Nanobody design against a GlxA family transcriptional regulator

The target was a GlxA family transcriptional regulator with an amidase domain, from Actinomycetes, possibly represented here by a single domain.

Target sequence: MATRVARGIVAAPHREGGQAQYVTRPAAPPERGALSVTMDWALRNLDAPLTVADLAAHASVSERTFARIFTAQLGVSPIRWLTAARIGRARELLETTSADVDHIGRACGLGSPANFRHHFRRATGTTPTGYRRTFGAGPAA

Starting nanobody, numbered sequentially like the target: DVQLVESGGGLVQPGGSLRLSCAASESIFSGGAMAWYRQGPGEQRELVAVIIRSGVTDYADSVKGRFTISRDNAKNMVYLLMSNLRPEDTAVYYCNRGFSDPWGQGTQVTVSS

Computed backbone of the complex, before any changes:
Amino acid sequence: MATRVARGIVAAPHREGGQAQYVTRPAAPPERGALSVTMDWALRNLDAPLTVADLAAHASVSERTFARIFTAQLGVSPIRWLTAARIGRARELLETTSADVDHIGRACGLGSPANFRHHFRRATGTTPTGYRRTFGAGPAA
Amino acid sequence: DVQLVESGGGLVQPGGSLRLSCAASESIFSGGAMAWYRQGPGEQRELVAVIIRSGVTDYADSVKGRFTISRDNAKNMVYLLMSNLRPEDTAVYYCNRGFSDPWGQGTQVTVSS
């Protein structure tokens, strides 16, 4: 969590001094910038076995709170977002390298070859190999 | 049943070093990420460092390059090696999983010339 962003949350109107305000004031959700710090960290570490709980710990909120505010702000669940980010990385590697398809799946944190192909087809409409044939910059293009 | 025990705090001069330790019960430790948080007087707890089970880490900008988080999964221990300490690092330091109850007592770090 960036200290400036957390202290920026304090800039929300704090006009009514008093014990009841502090006790009853709901914890402000992390601002958009605070979630983006955690999301950037996740994007730098897609090959690691990150869970939603790990993202929540990074964002300094409970897993339940993290999922709620993430979905409210981003319009998708944290796990669906993470999967989409991993597929995006996989598309980039398929387009720009000749690395083995199953290696790409593991390098992007998508687990087994079957799981990788499942999510990839679901997201793109084609197989990783088919995608590379169409969009890759290899010699056979 | 002891859930979280932080130790290793103390009084240190600016530029000094300390190594904090956290012993956690297996039920707390086994689920994934562990983190160090700190709370200065009149402040809210803030993230210092996080480490997931595989060893991937992140740090608050204010401590990056000076602090190192590590974990020993076999012993259910988390550590924070603090170097080049500054007066603004003065706080009670807590370890936790998922920023949730229960919390330990914490360990006080005071950096004073």
């Amino acid at each position: 969590m960036a200290t400036r962003v957390a202290r920026g949350i304090v800039a929300a109107p704090h006009r009514e001094g008093g014990q009841a305000q502090y006790v009853t004031r709901p914890a402000a959700p992390p601002e958009r910038g605070a979630l983006s710090v955690t999301m950037d960290w996740a994007l730098r570490n897609l090959d690691a076995p990150l869970t939603v709980a790990d993202l929540a710990a990074h964002a300094s909120v409970s897993e339940r709170t993290f999922a709620r505010i993430f979905t409210a702000q981003l319009g998708v669940s944290p796990i669906r977002w993470l999967t989409a980010a991993r597929i995006g990385r996989a598309r980039e590697l398929l387009e720009t390298t000749s690395a083995d398809v199953d290696h790409i799946g593991r390098a992007c944190g998508l687990g087994s070859p079957a799981n990788f192909r499942h999510h990839f087809r679901r997201a793109t409409g084609t197989t990783p190999t088919g995608y590379r044939r169409t969009f890759g910059a290899g010699p056979a293009a | 049943d002891v859930q979280l025990v932080e130790s290793g705090g103390g009084l240190v001069q600016p530029g000094g070093s300390l190594r904090l330790s956290c012993a956690a019960s297996e039920s707390i430790f086994s689920g994934g990420a562990m983190a160090w948080y700190r709370q200065g007087p009149g402040e809210q707890r803030e993230l210092v460092a996080v480490i997931i089970r595989s060893g991937v880490t992140d740090y608050a900008d204010s401590v990056k390059g000076r602090f190192t988080i590590s974990r020993d999964n076999a012993k259910n221990m988390v550590y924070l090696l603090m170097s080049n300490l500054r007066p603004e690092d003065t706080a009670v330091y807590y370890c936790n999983r998922g920023f949730s109850d229960p919390w330990g007592q914490g360990t006080q770090v005071t950096v004073s010339s």

All structures and changes in affinity described here are computational predictions, and none has been tested experimentally.

1. The first candidate had isoleucine in place of Val56, a CDR2 residue that lay against the target's Trp41 and Asn45. Predicted affinity decreased, and the starting design remained the parent. The complex could not be modeled with confidence, so why one extra carbon mattered was unclear.

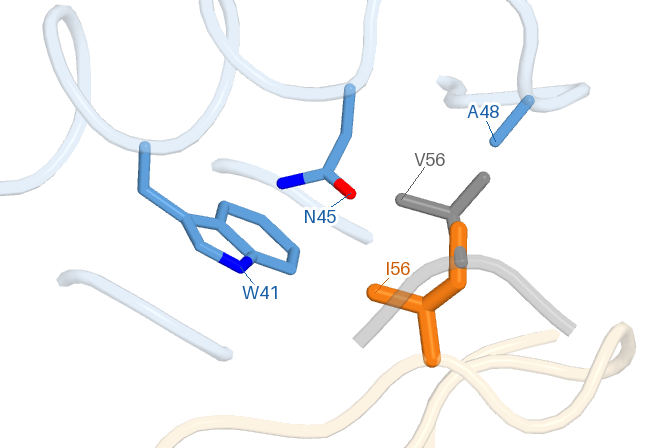
Isoleucine in place of Val56 near target Trp41, Asn45 and Ala48, with the old side chain gray, the new one orange and target residues blue. Here and below, any dashes link polar atoms that lie close in one sampled model; only those that persist from model to model count as bonds in the text.

2. Proline went in place of Asp58 in CDR2, which contacted the target's Trp41 and His58 and hydrogen-bonded to the histidine. The change was predicted to be very harmful and was dropped. No reliable binding geometry emerged. Proline cannot reproduce the carboxylate's hydrogen bonding, and its ring may also have strained the backbone.

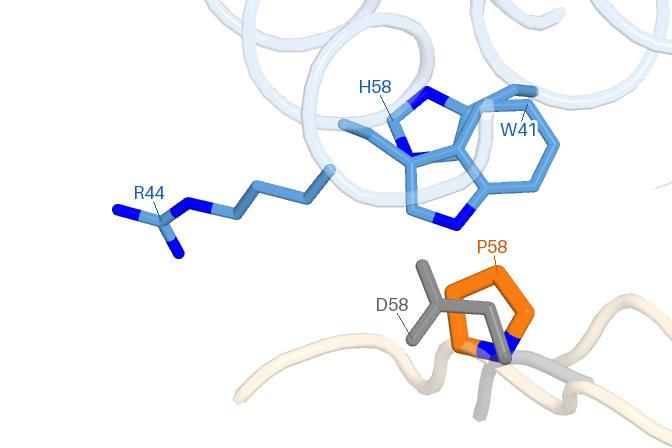
Proline in place of Asp58, with target Trp41, Arg44 and His58.

3. This candidate carried arginine in place of Ala33, a CDR1 residue that touched the target's Asp54 and hydrogen-bonded to it through the backbone. Predicted affinity decreased sharply, so alanine stayed. The nanobody's placement became uncertain. Arginine might have been expected to pair with the aspartate, but such a close backbone approach probably left no room for a long side chain.

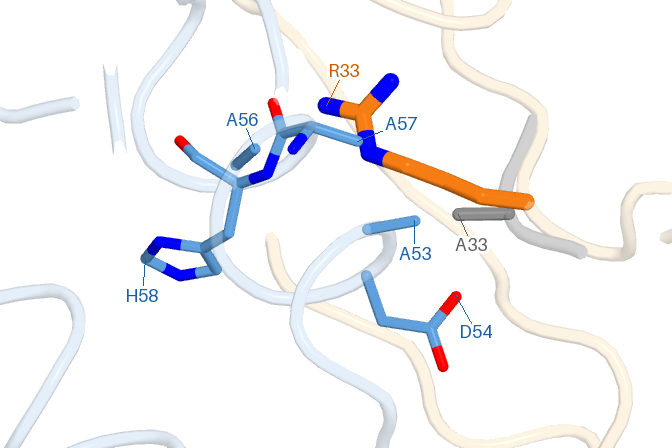
Arginine in place of Ala33, overlaid on the parent's pose, with target Ala53, Asp54, Ala56, Ala57 and His58.

4. In CDR3, proline was tried in place of Gly98, which only grazed the target's Ala57, Val61 and Ser62. This was predicted to be strongly harmful, and the parent was kept. There was no dependable complex to inspect, but proline restricts the backbone and removes its amide hydrogen, either of which could have upset the loop's approach.

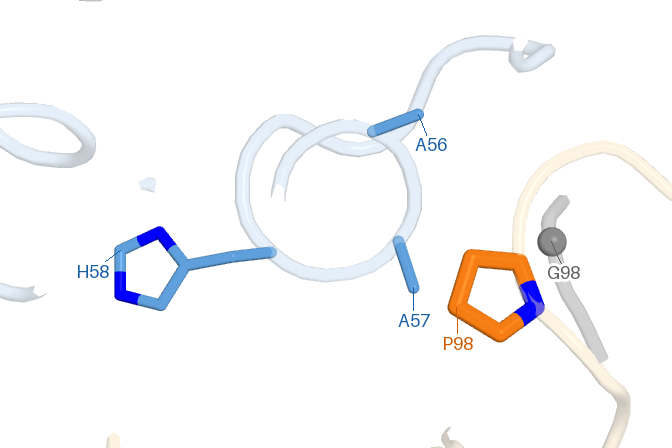
Proline in place of Gly98, overlaid on the parent's pose, with target Ala56, Ala57 and His58.

5. Next came proline in place of Val50, the CDR2 residue resting against the target's His58. A large decrease in predicted affinity ruled it out. The model gave no trustworthy arrangement of the two chains. Position 50 normally lies in a nanobody β-strand, which proline would likely distort.

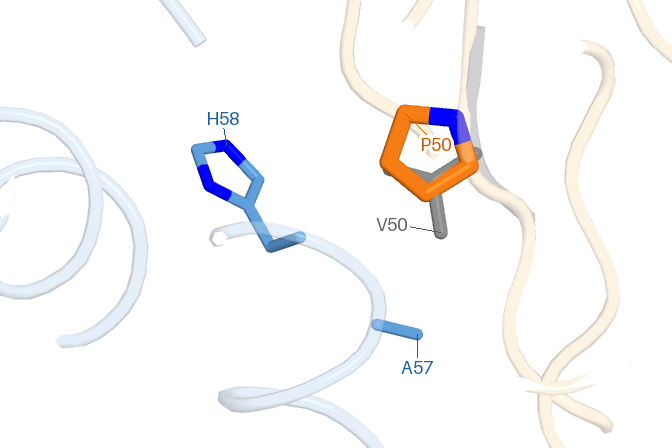
Proline in place of Val50, overlaid on the parent's pose, with target Ala57 and His58.

6. Glycine was put in place of Thr57, a CDR2 residue in marginal contact with the target's Trp41. Predicted affinity increased, and this candidate became the parent. Glycine was just as peripheral, but the binder's Val50 now reached the target's Ala57. Removing a β-branched side chain may have let CDR2 settle differently, an indirect effect at most.

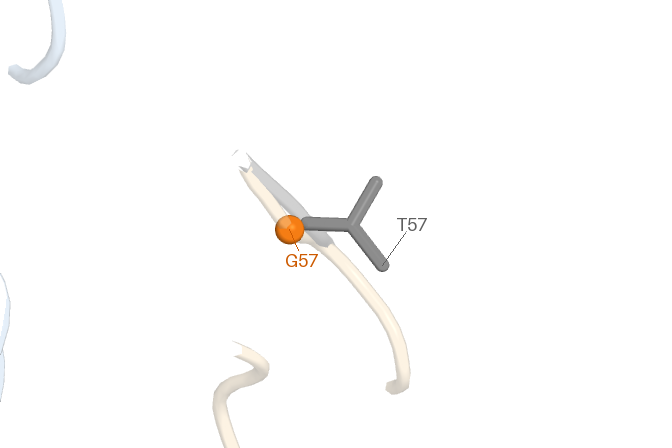
Glycine in place of Thr57, with no target residue close enough to be shown.

7. The next change was valine in place of Ala33, whose backbone hydrogen-bonded to the target's Asp54. It was predicted to be very harmful and was not retained. As with arginine, no convincing complex formed in the model. That even valine fared so badly suggested a tight limit on size here.

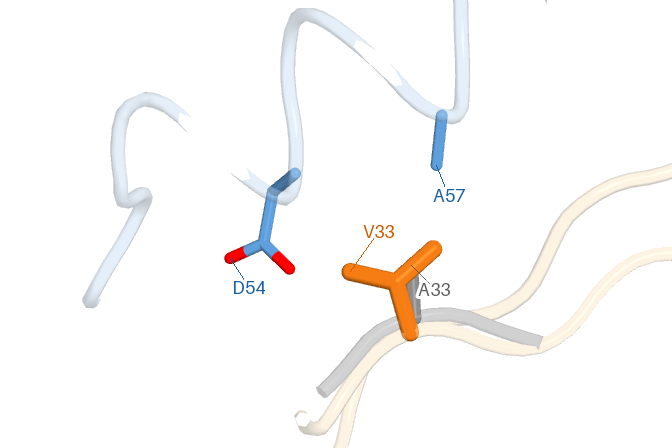
Valine in place of Ala33, overlaid on the parent's pose, with target Asp54 and Ala57.

8. Isoleucine was introduced in place of Val50, which now touched the target's Ala57 and His58. The change was predicted to be helpful and was carried forward. Ile50 kept both contacts and extended to the target's Trp41. The binder's framework also regained contacts seen at the start, with Tyr37 hydrogen-bonding to the backbone of target Ala57 and Leu47 meeting target His58, although binder Ser54 drew away from target Pro49. The added carbon probably filled spare space while preserving valine's preference for a strand.

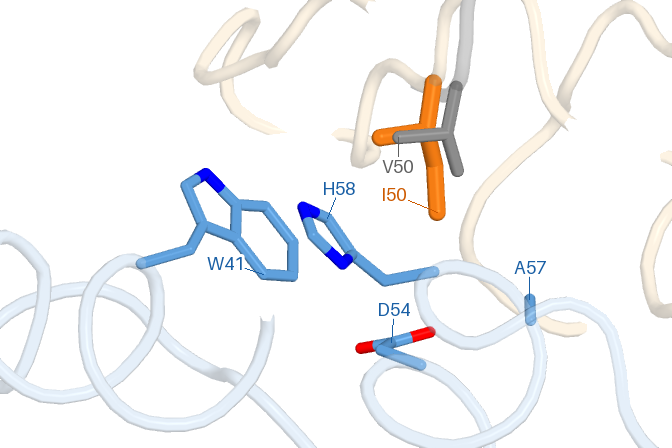
Isoleucine in place of Val50, with target Trp41, Asp54, Ala57 and His58.

9. This candidate combined alanine in place of Ser54, leucine in place of Val56 and asparagine in place of Phe99. In the parent, Ser54 skimmed the target's Pro49, Val56 touched its Asn45, and Phe99 of CDR3 lay against its Ser60 and Val61. Predicted affinity increased, and all three changes passed into the new parent. The nanobody shifted, bringing Ala54 against target Pro49 and Leu56 against target Trp41 and Asn45, while Asn99 hydrogen-bonded to the backbone of target Ser60. Binder Tyr37 switched its hydrogen bond from the target's Ala57 to Ser60, Leu47 lost target His58, and Ile50 lost target Trp41. Nonpolar side chains plausibly suited the proline and tryptophan, and an amide the exposed loop backbone, but no single change could be credited.

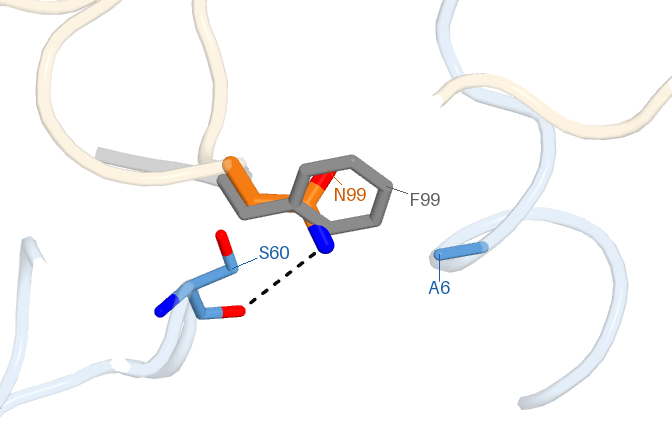
Asparagine in place of Phe99, with target Ala6 and Ser60 and the parent overlaid on the new pose.

10. Isoleucine was tested in place of Gly57, still at the fringe of the target's Trp41. Predicted affinity decreased, leaving the parent unchanged. Isoleucine added no real contact of its own. The pose moved, and although binder Leu56 reached target Leu50, Ala33 lost its backbone hydrogen bond to target Asp54. Together with the earlier threonine, this suggested that β-branching was unfavorable at position 57.

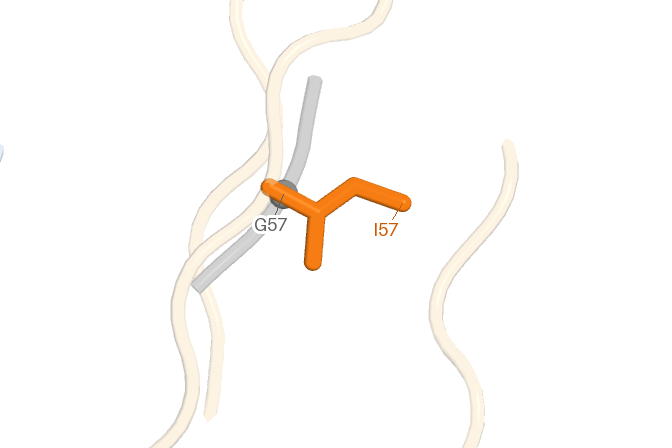
Isoleucine in place of Gly57, with the parent overlaid on the new pose and no target residue near enough to be shown.

11. Serine went in place of Ile52, a CDR2 residue nestled against the target's Trp41, Leu50 and Asp54. The change was predicted to be severely harmful, so isoleucine was kept. The binding mode could no longer be assigned reliably. A small polar side chain presumably left the hydrophobic surface of the tryptophan and leucine uncovered.

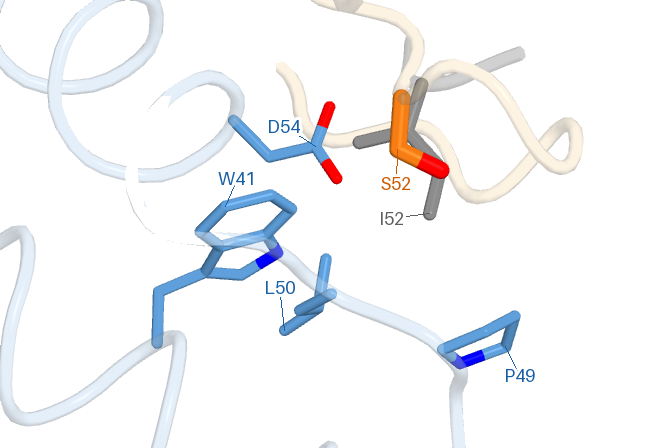
Serine in place of Ile52, with target Trp41, Pro49, Leu50 and Asp54.

12. Three changes came together: histidine in place of Ala33, phenylalanine in place of Ala54 and histidine in place of Asp58. The old residues had, respectively, bonded to target Asp54 through the backbone, touched target Pro49, and contacted target Trp41 while hydrogen-bonding to target His58. Predicted affinity decreased greatly, and none was adopted. With no credible pose, the cause could not be isolated, though histidine at position 33 fitted the pattern of larger residues faring poorly there.

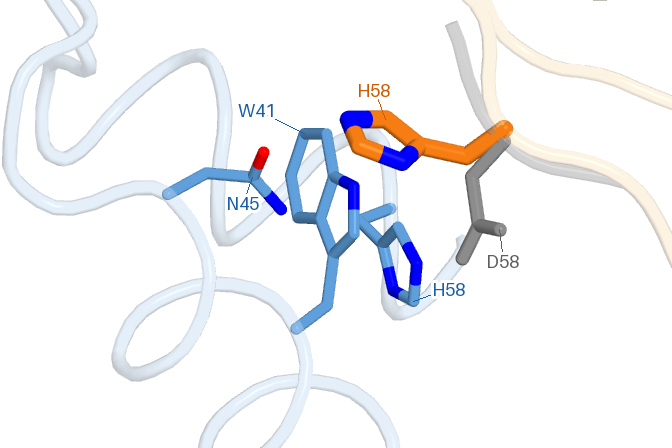
Histidine in place of Asp58, overlaid on the parent's pose, with target Trp41, Asn45 and His58.

13. This candidate had arginine in place of Gly57 and asparagine in place of Gly98. The first glycine lay at the edge of target Trp41, and the second brushed target Ala57, Ser60 and Val61. The pair was predicted to be helpful, giving a new parent. In a shifted pose, Asn98 sat against target Ala57 and Val61 and made a backbone-to-backbone hydrogen bond with Val61, while Leu56 gained target Leu50. Arg57, which is not β-branched, stayed peripheral. The contacts pointed toward Asn98 as the contributor, but neither change was tested alone.

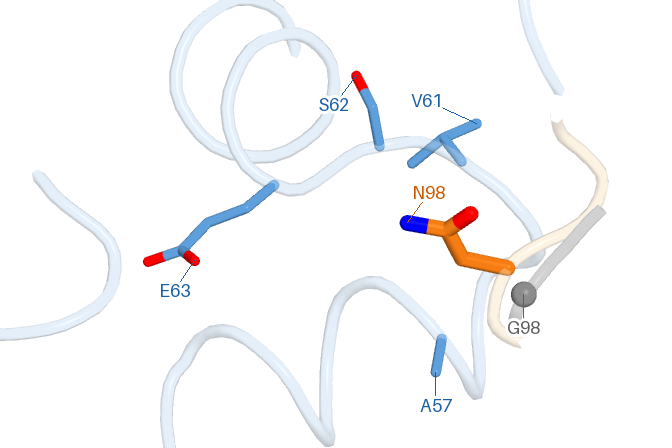
Asparagine in place of Gly98, with target Ala57, Val61, Ser62 and Glu63.

14. Asparagine was put in place of Arg97, a CDR3 residue only lightly touching the target's Ala57. The change was predicted to be harmless but offered no clear gain, so the parent stood. Asn97 was equally marginal, which probably explained the tolerance. The pose shifted and Ala33 lost its hydrogen bond to target Asp54, so losing that bond did not always carry a predicted cost.

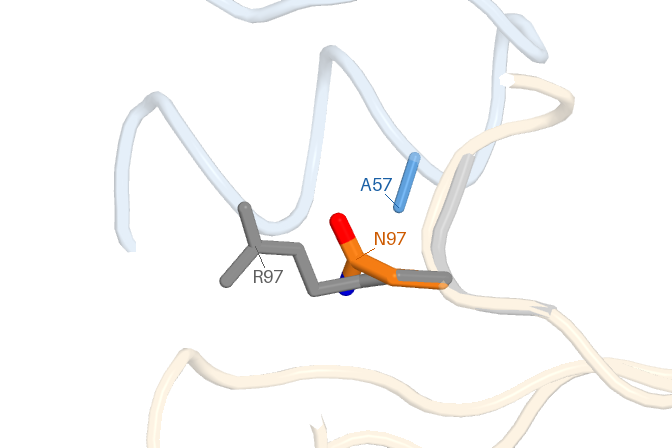
Asparagine in place of Arg97, with target Ala57 and the parent overlaid on the new pose.

15. Here lysine went in place of Ile52, tryptophan in place of Leu56 and threonine in place of Asn99. Ile52 had contacted target Leu50 and Asp54, Leu56 had spanned target Trp41, Asn45, Ala48 and Leu50, and Asn99 had hydrogen-bonded to the backbone of target Ser60. Predicted affinity decreased steeply, and the set was rejected. The modeled complex was too uncertain to interpret. Charge on a hydrophobic patch, crowding by tryptophan and loss of the amide were all possible causes.

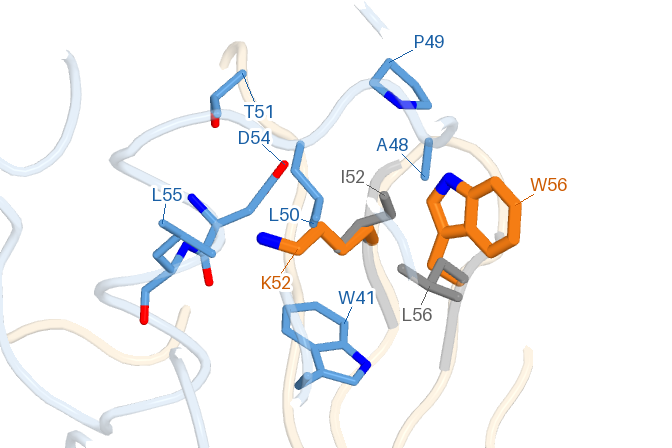
Tryptophan in place of Leu56 and lysine in place of Ile52, overlaid on the parent's pose, with target Trp41, Ala48, Pro49, Leu50, Thr51, Asp54 and Leu55.

Candidate 13 was the best overall, with a confidently modeled interface and a predicted affinity far above the starting design's. It had acquired Ile50, Ala54, Leu56, Arg57, Asn98 and Asn99.

Final sequence: DVQLVESGGGLVQPGGSLRLSCAASESIFSGGAMAWYRQGPGEQRELVAIIIRAGLRDYADSVKGRFTISRDNAKNMVYLLMSNLRPEDTAVYYCNRNNSDPWGQGTQVTVSS

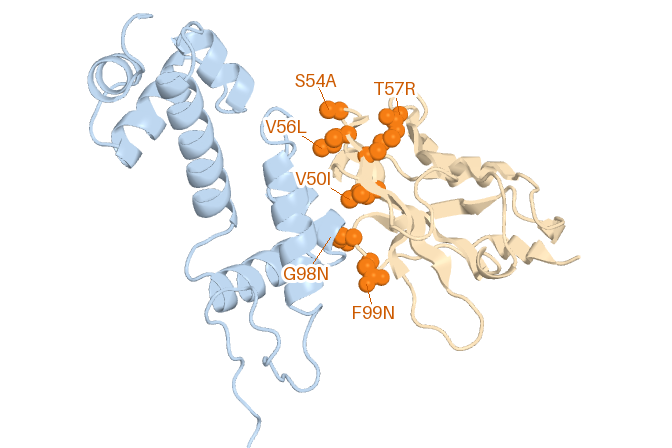
The final complex, with the target pale blue, the nanobody pale orange and side chains that differ from the start as orange spheres.

Overall, the predictions favored aliphatic CDR2 side chains over the target surface running from Trp41 to Leu50, with the binder's Ile52 against Leu50, Ala54 against Pro49 and Leu56 reaching across from Trp41. Along the target helix bearing Asp54, Ala57 and His58, they favored a small alanine at binder position 33, isoleucine at 50 and a hydrogen-bonding aspartate at 58. At the target's Ser60 and Val61, the best model used hydrogen bonds from Tyr37, the backbone of Asn98 and Asn99, although both asparagines, like Ala54 and Leu56, arrived only in combinations. Binder positions 57 and 97 made little direct contact. The predictions argued against anything larger than alanine at 33, proline at 50, 58 or 98, a polar replacement for Ile52, isoleucine at 56 and β-branched residues at 57.